Designing a minibinder for the outer membrane lipoprotein Blc

The target was the outer membrane lipoprotein Blc from Alphaproteobacteria.

Target sequence: MKQSTAIKIATGVAAAAIGGLFLYSRATRPPVINPKVPQPARPVDLARYTGLWYELARHENRFQKNMDAVTAEYTLDPGGKVSIVNSGLCAGETERDVAEGHAIVADTQTGAKLKVSFFGPLYTGDYWVLDHGENYDWSIVGEPSGRYLWLLSRDPHPAADHLQMLFQRIESLGYDRWALRITQQSPIE

Starting minibinder sequence: SNFTDKEKQKLFEQILEKIKEAVEEAEESASDGEVEFTVEFSDDQREVAKEAIEEMQKSIDGKKVPKGMAEGFREFIEILEKTLQ

Co-folded model of the target and the binder:
Amino acid sequence: MKQSTAIKIATGVAAAAIGGLFLYSRATRPPVINPKVPQPARPVDLARYTGLWYELARHENRFQKNMDAVTAEYTLDPGGKVSIVNSGLCAGETERDVAEGHAIVADTQTGAKLKVSFFGPLYTGDYWVLDHGENYDWSIVGEPSGRYLWLLSRDPHPAADHLQMLFQRIESLGYDRWALRITQQSPIE
Amino acid sequence: SNFTDKEKQKLFEQILEKIKEAVEEAEESASDGEVEFTVEFSDDQREVAKEAIEEMQKSIDGKKVPKGMAEGFREFIEILEKTLQ
């Protein structure tokens, strides 16, 4: 029988990844901002959900700390998998950080719950489209722990009253809008 | 690999749950600054853990993940490598 070796790690560095991607750590996870995450409000047609999204706000997390100009691009692959390219720019950096991954539909009845992977064939992250615009012009994305939230938009600079409506929708879903970080987007060129 | 994608996913979820439970238990009794725990994998889990290490390392080396996520991958790789020793 092989003897186990005790593992020692700093309490602030317990292994954890965003959402359900990796092991959860109390020291590195963001706090719960919605203890009762609702089911997705409406189904998602993946073909309409693809393309470029700008992040307008998020609950800050260790993987995106101080990151702005955040985008996500989704492509529907043959066979029904989704290719993901997330990109953003951290303060003081000149090169964008890029995350390449994949998603598969976890709830075939609605298409609104996906599993996400950023390393090979192993899917750990939950991606729930909690609601979206009728024309797929915005999306509110969460996951079951209530610790993560993203507000996505096709328009990087929506009108102020439209943005206010989106934050009101986030509140109606049970999230504390004042816990969200506003994501700065580059000026339109 | 000798496992189907579904078998790998199931084994990987078991690995994650084992580590999560061990860390949560250790954090209840931890002194400031450090947690200590032990995790044992089955032979099948050990093989999937090795593959997970390789895939995470490929993503880091290819700059396929942001710096913060790369830090998370390195932390997880460290746990897996120590468990496999």
């Amino acid at each position: 029988m092989k003897q186990s070796t005790a593992i020692k790690i700093a309490t602030g560095v317990a292994a954890a990844a965003i959402g359900g991607l990796f092991l959860y750590s109390r020291a590195t996870r963001p706090p719960v901002i919605n203890p009762k995450v609702p089911q997705p409000a409406r189904p998602v047609d993946l073909a309409r959900y693809t393309g470029l999204w700008y992040e307008l706000a998020r609950h800050e997390n260790r993987f995106q700390k101080n990151m702005d100009a955040v985008t996500a691009e989704y492509t529907l692959d043959p066979g029904g998998k989704v290719s993901i390219v997330n990109s953003g720019l951290c303060a003081g950096e000149t090169e964008r950080d890029v995350a390449e991954g994949h998603a598969i539909v976890a709830d075939t009845q609605t298409g609104a719950k996906l599993k996400v992977s950023f390393f090979g064939p192993l899917y750990t992250g939950d991606y729930w489209v909690l609601d979206h615009g009728e024309n797929y012009d915005w999306s509110i994305v969460g996951e079951p722990s209530g610790r993560y939230l993203w507000l996505l938009s096709r328009d990087p600079h929506p009108a102020a009253d439209h943005l206010q409506m989106l934050f009101q929708r986030i509140e109606s879903l049970g999230y504390d809008r004042w816990a969200l970080r506003i994501t700065q987007q580059s000026p339109i060129e | 690999s000798n496992f189907t994608d579904k078998e790998k996913q199931k084994l990987f979820e078991q690995i994650l749950e084992k580590i999560k439970e061990a860390v949560e238990e250790a954090e209840e009794s931890a002194s400031d600054g450090e947690v200590e725990f032990t995790v044992e994998f089955s032979d099948d889990q050990r093989e999937v853990a090795k593959e997970a290490i390789e895939e995470m390392q490929k993503s880091i080396d290819g700059k396929k993940v942001p710096k913060g996520m790369a830090e998370g991958f390195r932390e997880f790789i460290e746990i897996l490598e120590k468990t496999l020793q």

All structures and binding outcomes described here were computed, so none should be taken as an experimental measurement.

Round 1. Gly33Gln added a side chain to a binder loop residue whose backbone was hydrogen-bonded to that of target Thr11. The variant was predicted to be on par with the starting design. Gln33 made the same bond, which needs no side chain, and that probably explains why so little changed. The substitution was not kept.

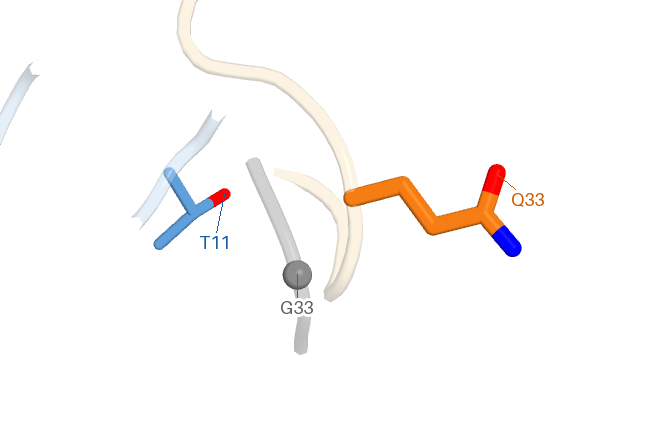
Gly33Gln beside target Thr11, with the old side chain in gray, the new one in orange and target residues in blue. Throughout, dashed lines are the polar contacts of just the one model drawn; the text follows the consensus of the predictions, so the two can differ.

Round 2. Phe12Glu replaced a ring in the binder's first helix that rested against target Phe119, Leu122 and Thr124. Predicted binding trailed that of the starting design by a wide margin. The variant could not be placed reliably on the target and was dropped. A charged carboxylate is costly to bury, so it was probably a poor stand-in for phenylalanine on this largely hydrophobic patch.

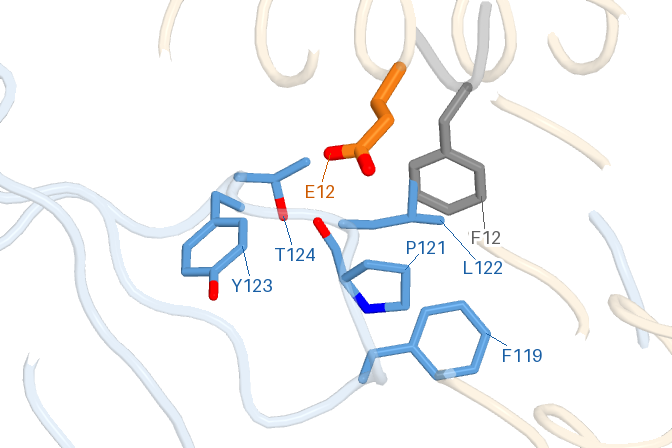
Phe12Glu with target Phe119, Pro121, Leu122, Tyr123 and Thr124.

Round 3. Phe73Arg/Glu75Asp/Gln85Ser altered the binder's third helix and tail. Phe73 had touched target Phe22, Phe118 and Phe119, Glu75 had met target Val13 and formed a salt bridge with target Arg62, and Gln85 had no lasting contact. The variant was modelled as a far worse binder than the starting design, and it was discarded. No dependable bound structure emerged. Putting a charge into an aromatic cluster is a plausible cause, but the shorter acid might also have strained the salt bridge, and the effects cannot be separated.

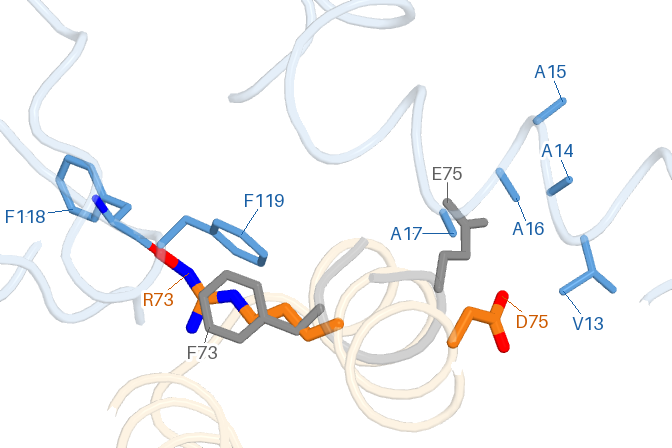
Phe73Arg/Glu75Asp with target Val13 through Ala17, Phe118 and Phe119.

Round 4. Arg46Asp reversed a charge in the binder's second helix, where the arginine sat near the similarly positive target Lys2. The computed outcome was a loss of binding relative to the starting design, so Arg46 stayed. Removing a repulsion might have been expected to help, but the variant had no trustworthy placement, and the contacts do not explain the loss.

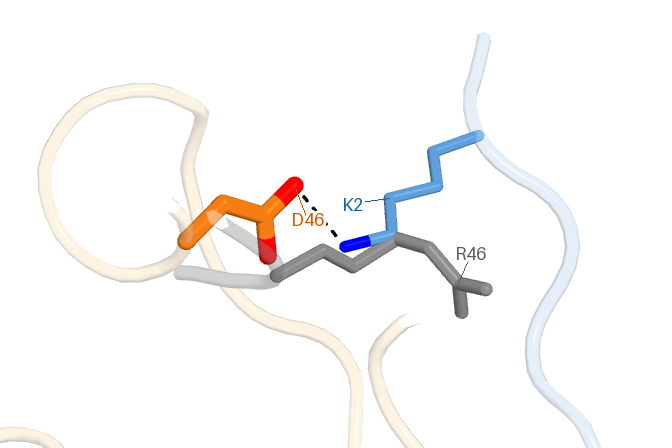
Arg46Asp near target Lys2.

Round 5. Gln45Leu put a hydrophobic side chain at the neighboring binder position, which had no consistent contact with the target. The prediction was a poorer binder than the starting design, and the substitution was rejected. Its bound arrangement was also uncertain, leaving no interface explanation for the decline.

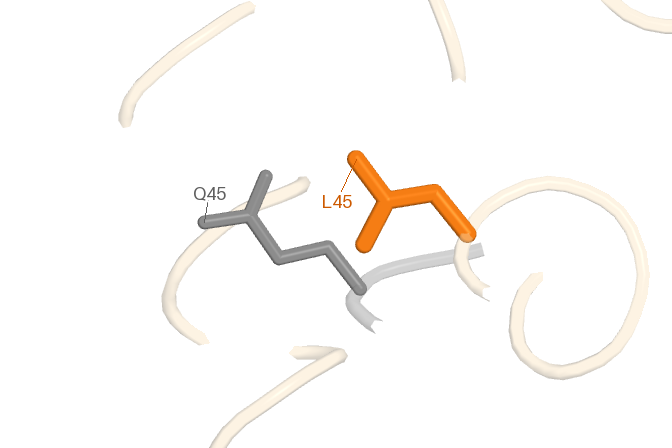
Gln45Leu, with no target residue close enough to be drawn.

Round 6. Pro66Thr changed the loop before the binder's third helix, where proline lay against target Asp97 and Ala99. Predicted binding far surpassed that of the starting design. Thr66 kept those neighbors, touched target Val98 and made a backbone hydrogen bond to it, replacing the one from binder Val65. Nearby, binder Lys67 gained a backbone hydrogen bond to target Asp97, and binder Met69 reached target Ala99. Proline lacks an amide hydrogen and restricts the backbone, so threonine may have let the loop pair more comfortably with this target strand. The variant became the best design so far.

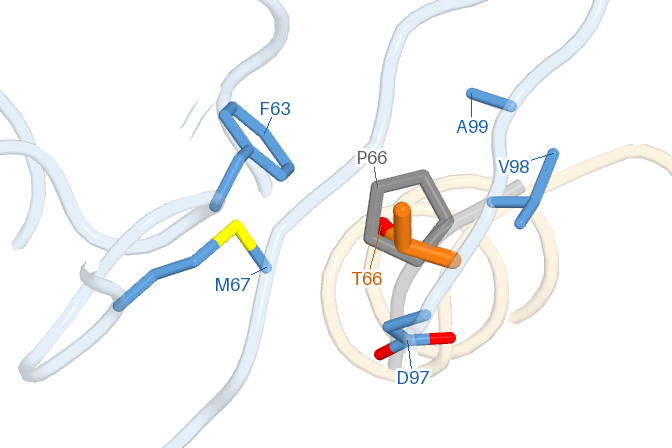
Pro66Thr with target Phe63, Met67, Asp97, Val98 and Ala99.

Round 7. Val35Leu/Gly72Ala/Thr83Ile touched up the binder's strand and third helix. Val35 had shared a backbone hydrogen bond with target Ile9 and contacted target Thr11, Gly72 had grazed target Phe63, and Thr83 had leaned on target Ile7. The variant was predicted to be a better binder than the best design so far. Leu35 preserved the strand contacts, Ala72 settled against target Phe63, and Ile83 stayed on target Ile7 while adding a backbone hydrogen bond to target Thr5. Fuller nonpolar packing and alanine's preference for helices may both have helped, though no single substitution can be credited. All three were carried forward.

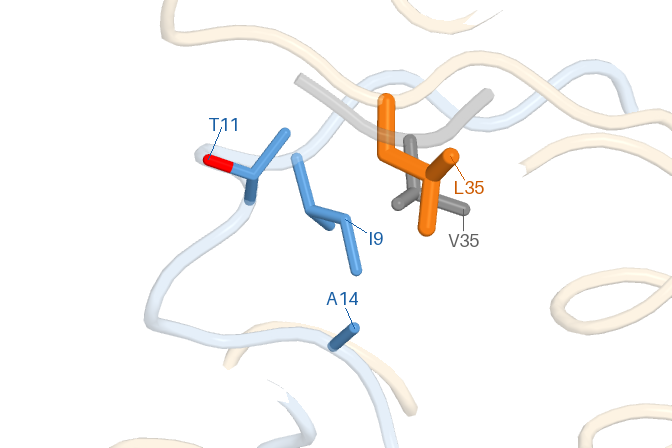
Val35Leu with target Ile9, Thr11 and Ala14.

Round 8. Glu17Asp shortened an acid in the binder's first helix that made no persistent target contact. The computed result was no real change in binding from the best design so far. Asp17 found no partner either, consistent with a position that contributes little to the interface, and it was not adopted.

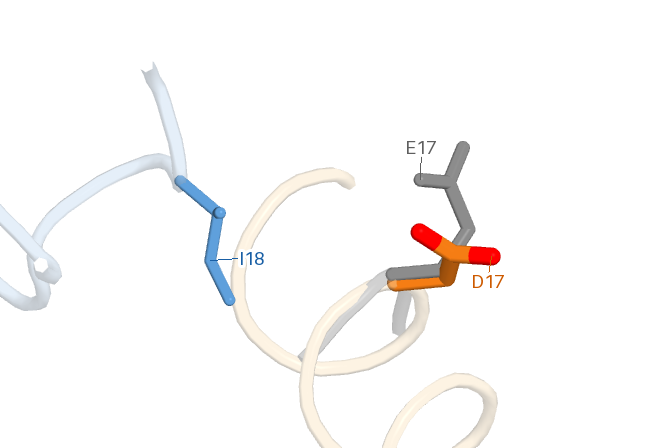
Glu17Asp near target Ile18.

Round 9. Ala52Tyr/Glu55Thr/Lys67Arg changed the binder's second and third helices. Ala52 had brushed target Phe119 and Leu122, Glu55 had lain along target Phe119, Gly120 and Pro121, and Lys67 had formed salt bridges with target Glu93 and Asp97. The combination was predicted to bind more poorly than the best design so far and was set aside. Tyr52 covered target Phe119, Pro121 and Leu122, Thr55 retained only target Phe119, and Arg67 kept the salt bridges while reaching target Cys90. Elsewhere, binder Gln9 and Phe12 lost their packing against target Tyr123 and Thr124, respectively. The fit around this target loop may have been disturbed, but no one substitution can be blamed.

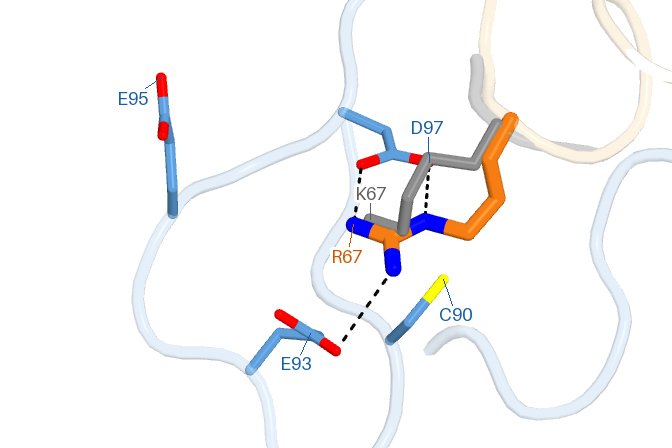
Lys67Arg with target Cys90, Glu93, Glu95 and Asp97.

Round 10. Glu27Arg reversed the charge of a residue in the binder's first helix that touched target Arg26 and formed a salt bridge with it. Modelled binding resembled that of the best design so far. Arg27 only skimmed target Ala15, Ser25, Arg26 and Ala27, suggesting that the lost bridge had been worth little, as is common for ion pairs exposed to water. Glu27 was retained.

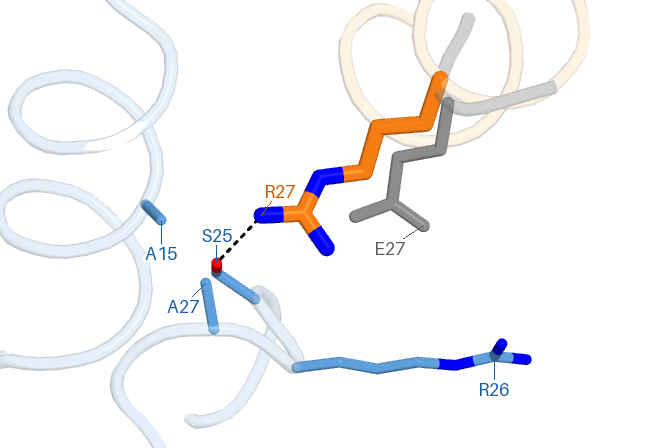
Glu27Arg with target Ala15, Ser25, Arg26 and Ala27.

Round 11. Asp43Glu lengthened an acid in the binder's second helix that contacted target Met1 and shared a backbone hydrogen bond with it. The variant was predicted to be about as good a binder as the best design so far. Glu43 had no stable contact, while binder Ile19 and Met69 picked up target Leu23 and Ile18, respectively. Perhaps the hold on the end of the target chain mattered little, or the new contacts offset its loss. Asp43 stayed.

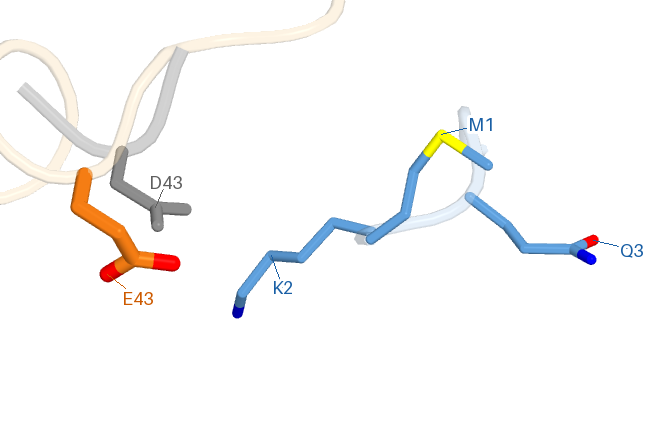
Asp43Glu with target Met1, Lys2 and Gln3.

Round 12. Glu27Asp shortened the binder glutamate paired with target Arg26. The predicted outcome was essentially unchanged binding compared with the best design so far. Asp27 held on to the salt bridge but lost the packing against that arginine, which suggested that length mattered as little as charge here. It was not kept.

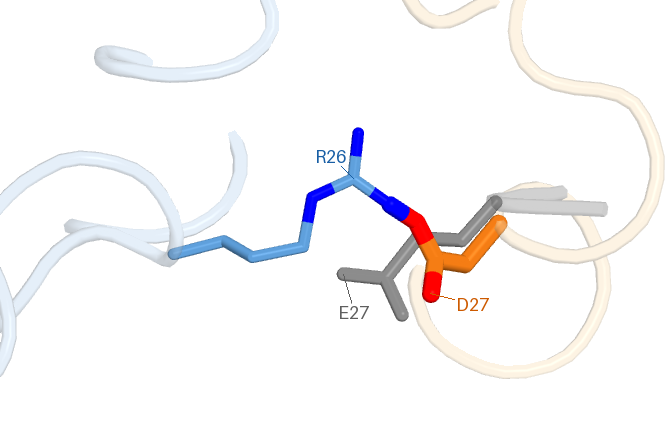
Glu27Asp beside target Arg26.

Round 13. Gly68Val added a branched side chain in the binder's third helix, where glycine made only glancing contact with target Arg62 and Phe63. It was computed to be on par with the best design so far and was not carried forward. Val68 sat more fully against both residues, but other contacts shifted, and the extra packing may have been offset by valine's modest suitability for helices.

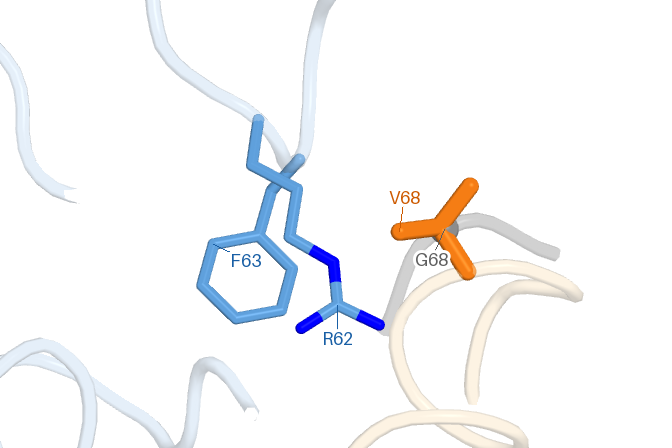
Gly68Val with target Arg62 and Phe63.

Round 14. Glu17Ala removed the charge from a position in the binder's first helix that had no regular target partner. Predicted binding was similar to that of the best design so far, which remained unchanged. Ala17 also stayed out of steady contact. Together with round 8, this suggested that neither the length nor the charge of this side chain was important.

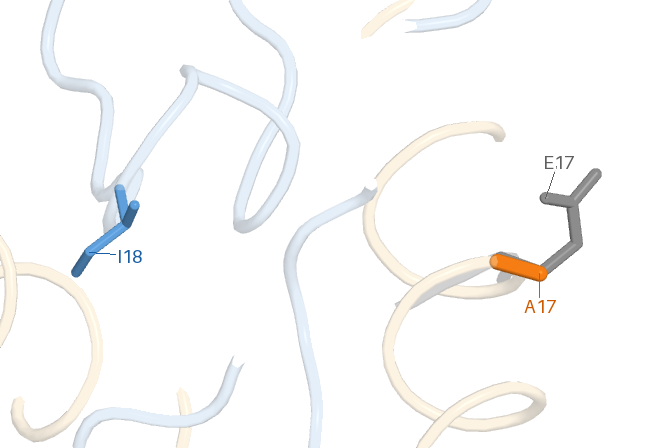
Glu17Ala near target Ile18.

Round 15. Met56Gln/Ala72Arg/Lys82Arg altered the binder's second and third helices. Met56 had rested on target Phe119, Ala72 on target Phe63, and Lys82 on target Ile7, with a hydrogen bond to the backbone of target Lys8. The variant was modelled as a worse binder than the best design so far and was dropped. Gln56 stayed on target Phe119 and hydrogen-bonded to the backbone of target Phe118 and Gly120. Arg72 left target Phe63 for target Ala16 and Gly20, while Arg82 reproduced the lysine's contacts. Polar groups beside aromatic surfaces may have cost more in shed water than the new bonds repaid, although the substitutions were not tested separately.

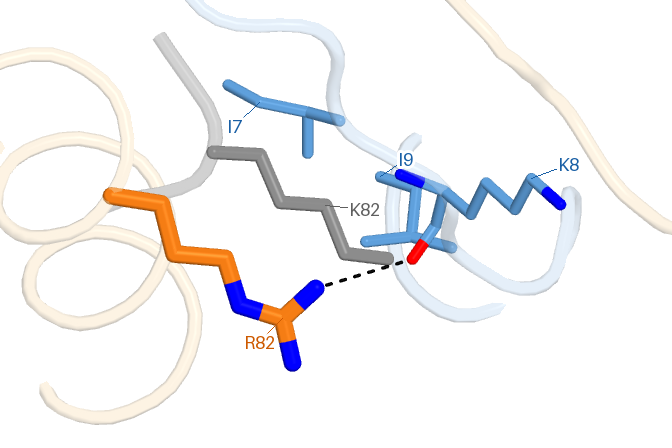
Lys82Arg with target Ile7, Lys8 and Ile9.

Round 16. Glu51Phe placed an aromatic ring in the binder's second helix, where glutamate had made no sustained target contact. The computed outcome was a gain in binding over the best design so far. Phe51 nestled against target Pro121 and Leu122. Aromatic rings fit well against proline and leucine, so it probably extended the hydrophobic interface on the target loop already held by binder Phe12. The substitution was kept.

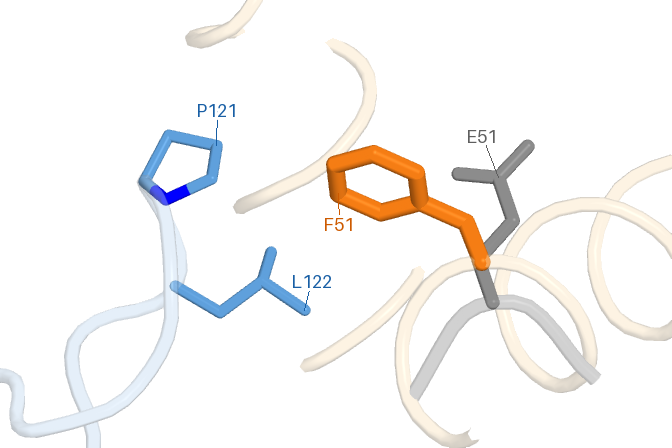
Glu51Phe with target Pro121 and Leu122.

Round 17. Glu27Ala trimmed the binder glutamate that by then touched target Ser25, hydrogen-bonded to its backbone and made a backbone hydrogen bond to target Arg26. The prediction put the variant level with the best design so far, and it was not adopted. Ala27 maintained none of those contacts, again suggesting that they were dispensable.

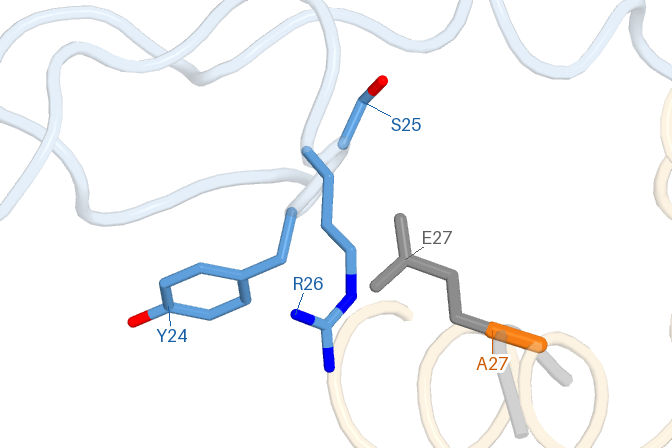
Glu27Ala with target Tyr24, Ser25 and Arg26.

The best design overall came from round 16. It carried Val35Leu/Glu51Phe/Pro66Thr/Gly72Ala/Thr83Ile, had a confidently modelled interface and was predicted to bind far better than the starting design.

Final sequence: SNFTDKEKQKLFEQILEKIKEAVEEAEESASDGELEFTVEFSDDQREVAKFAIEEMQKSIDGKKVTKGMAEAFREFIEILEKILQ

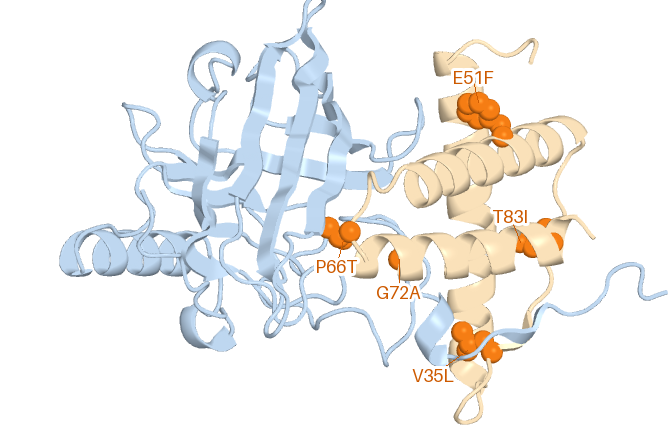
The whole final complex, with the target in pale blue, the binder in pale orange and the side chains that differ from the start as orange spheres.

For this target, the predictions favor hydrophobic cover for its stretch from Phe118 to Thr124. Binder Phe12 and Phe51 have the most direct support, while Met56 and Phe73 contacted the same patch but were changed only in combination. The predictions also favor backbone pairing with the target's strands. Threonine in place of proline at binder position 66, opposite target Val98, gave the largest predicted gain, and binder Leu35 and Phe37 paired with target Ile9 and Ile7. A small alanine at binder position 72 against target Phe63, along with nonpolar side chains at 35 and 83, was favored as a set.

The predictions argue against replacing the binder's interface aromatics with charged residues, and against assuming that extra hydrogen bonds or bulk must help. Binder positions 17 and 27 tolerated every substitution tried, whereas Gln45Leu and Arg46Asp both weakened predicted binding, so a residue with little target contact is not automatically free to change.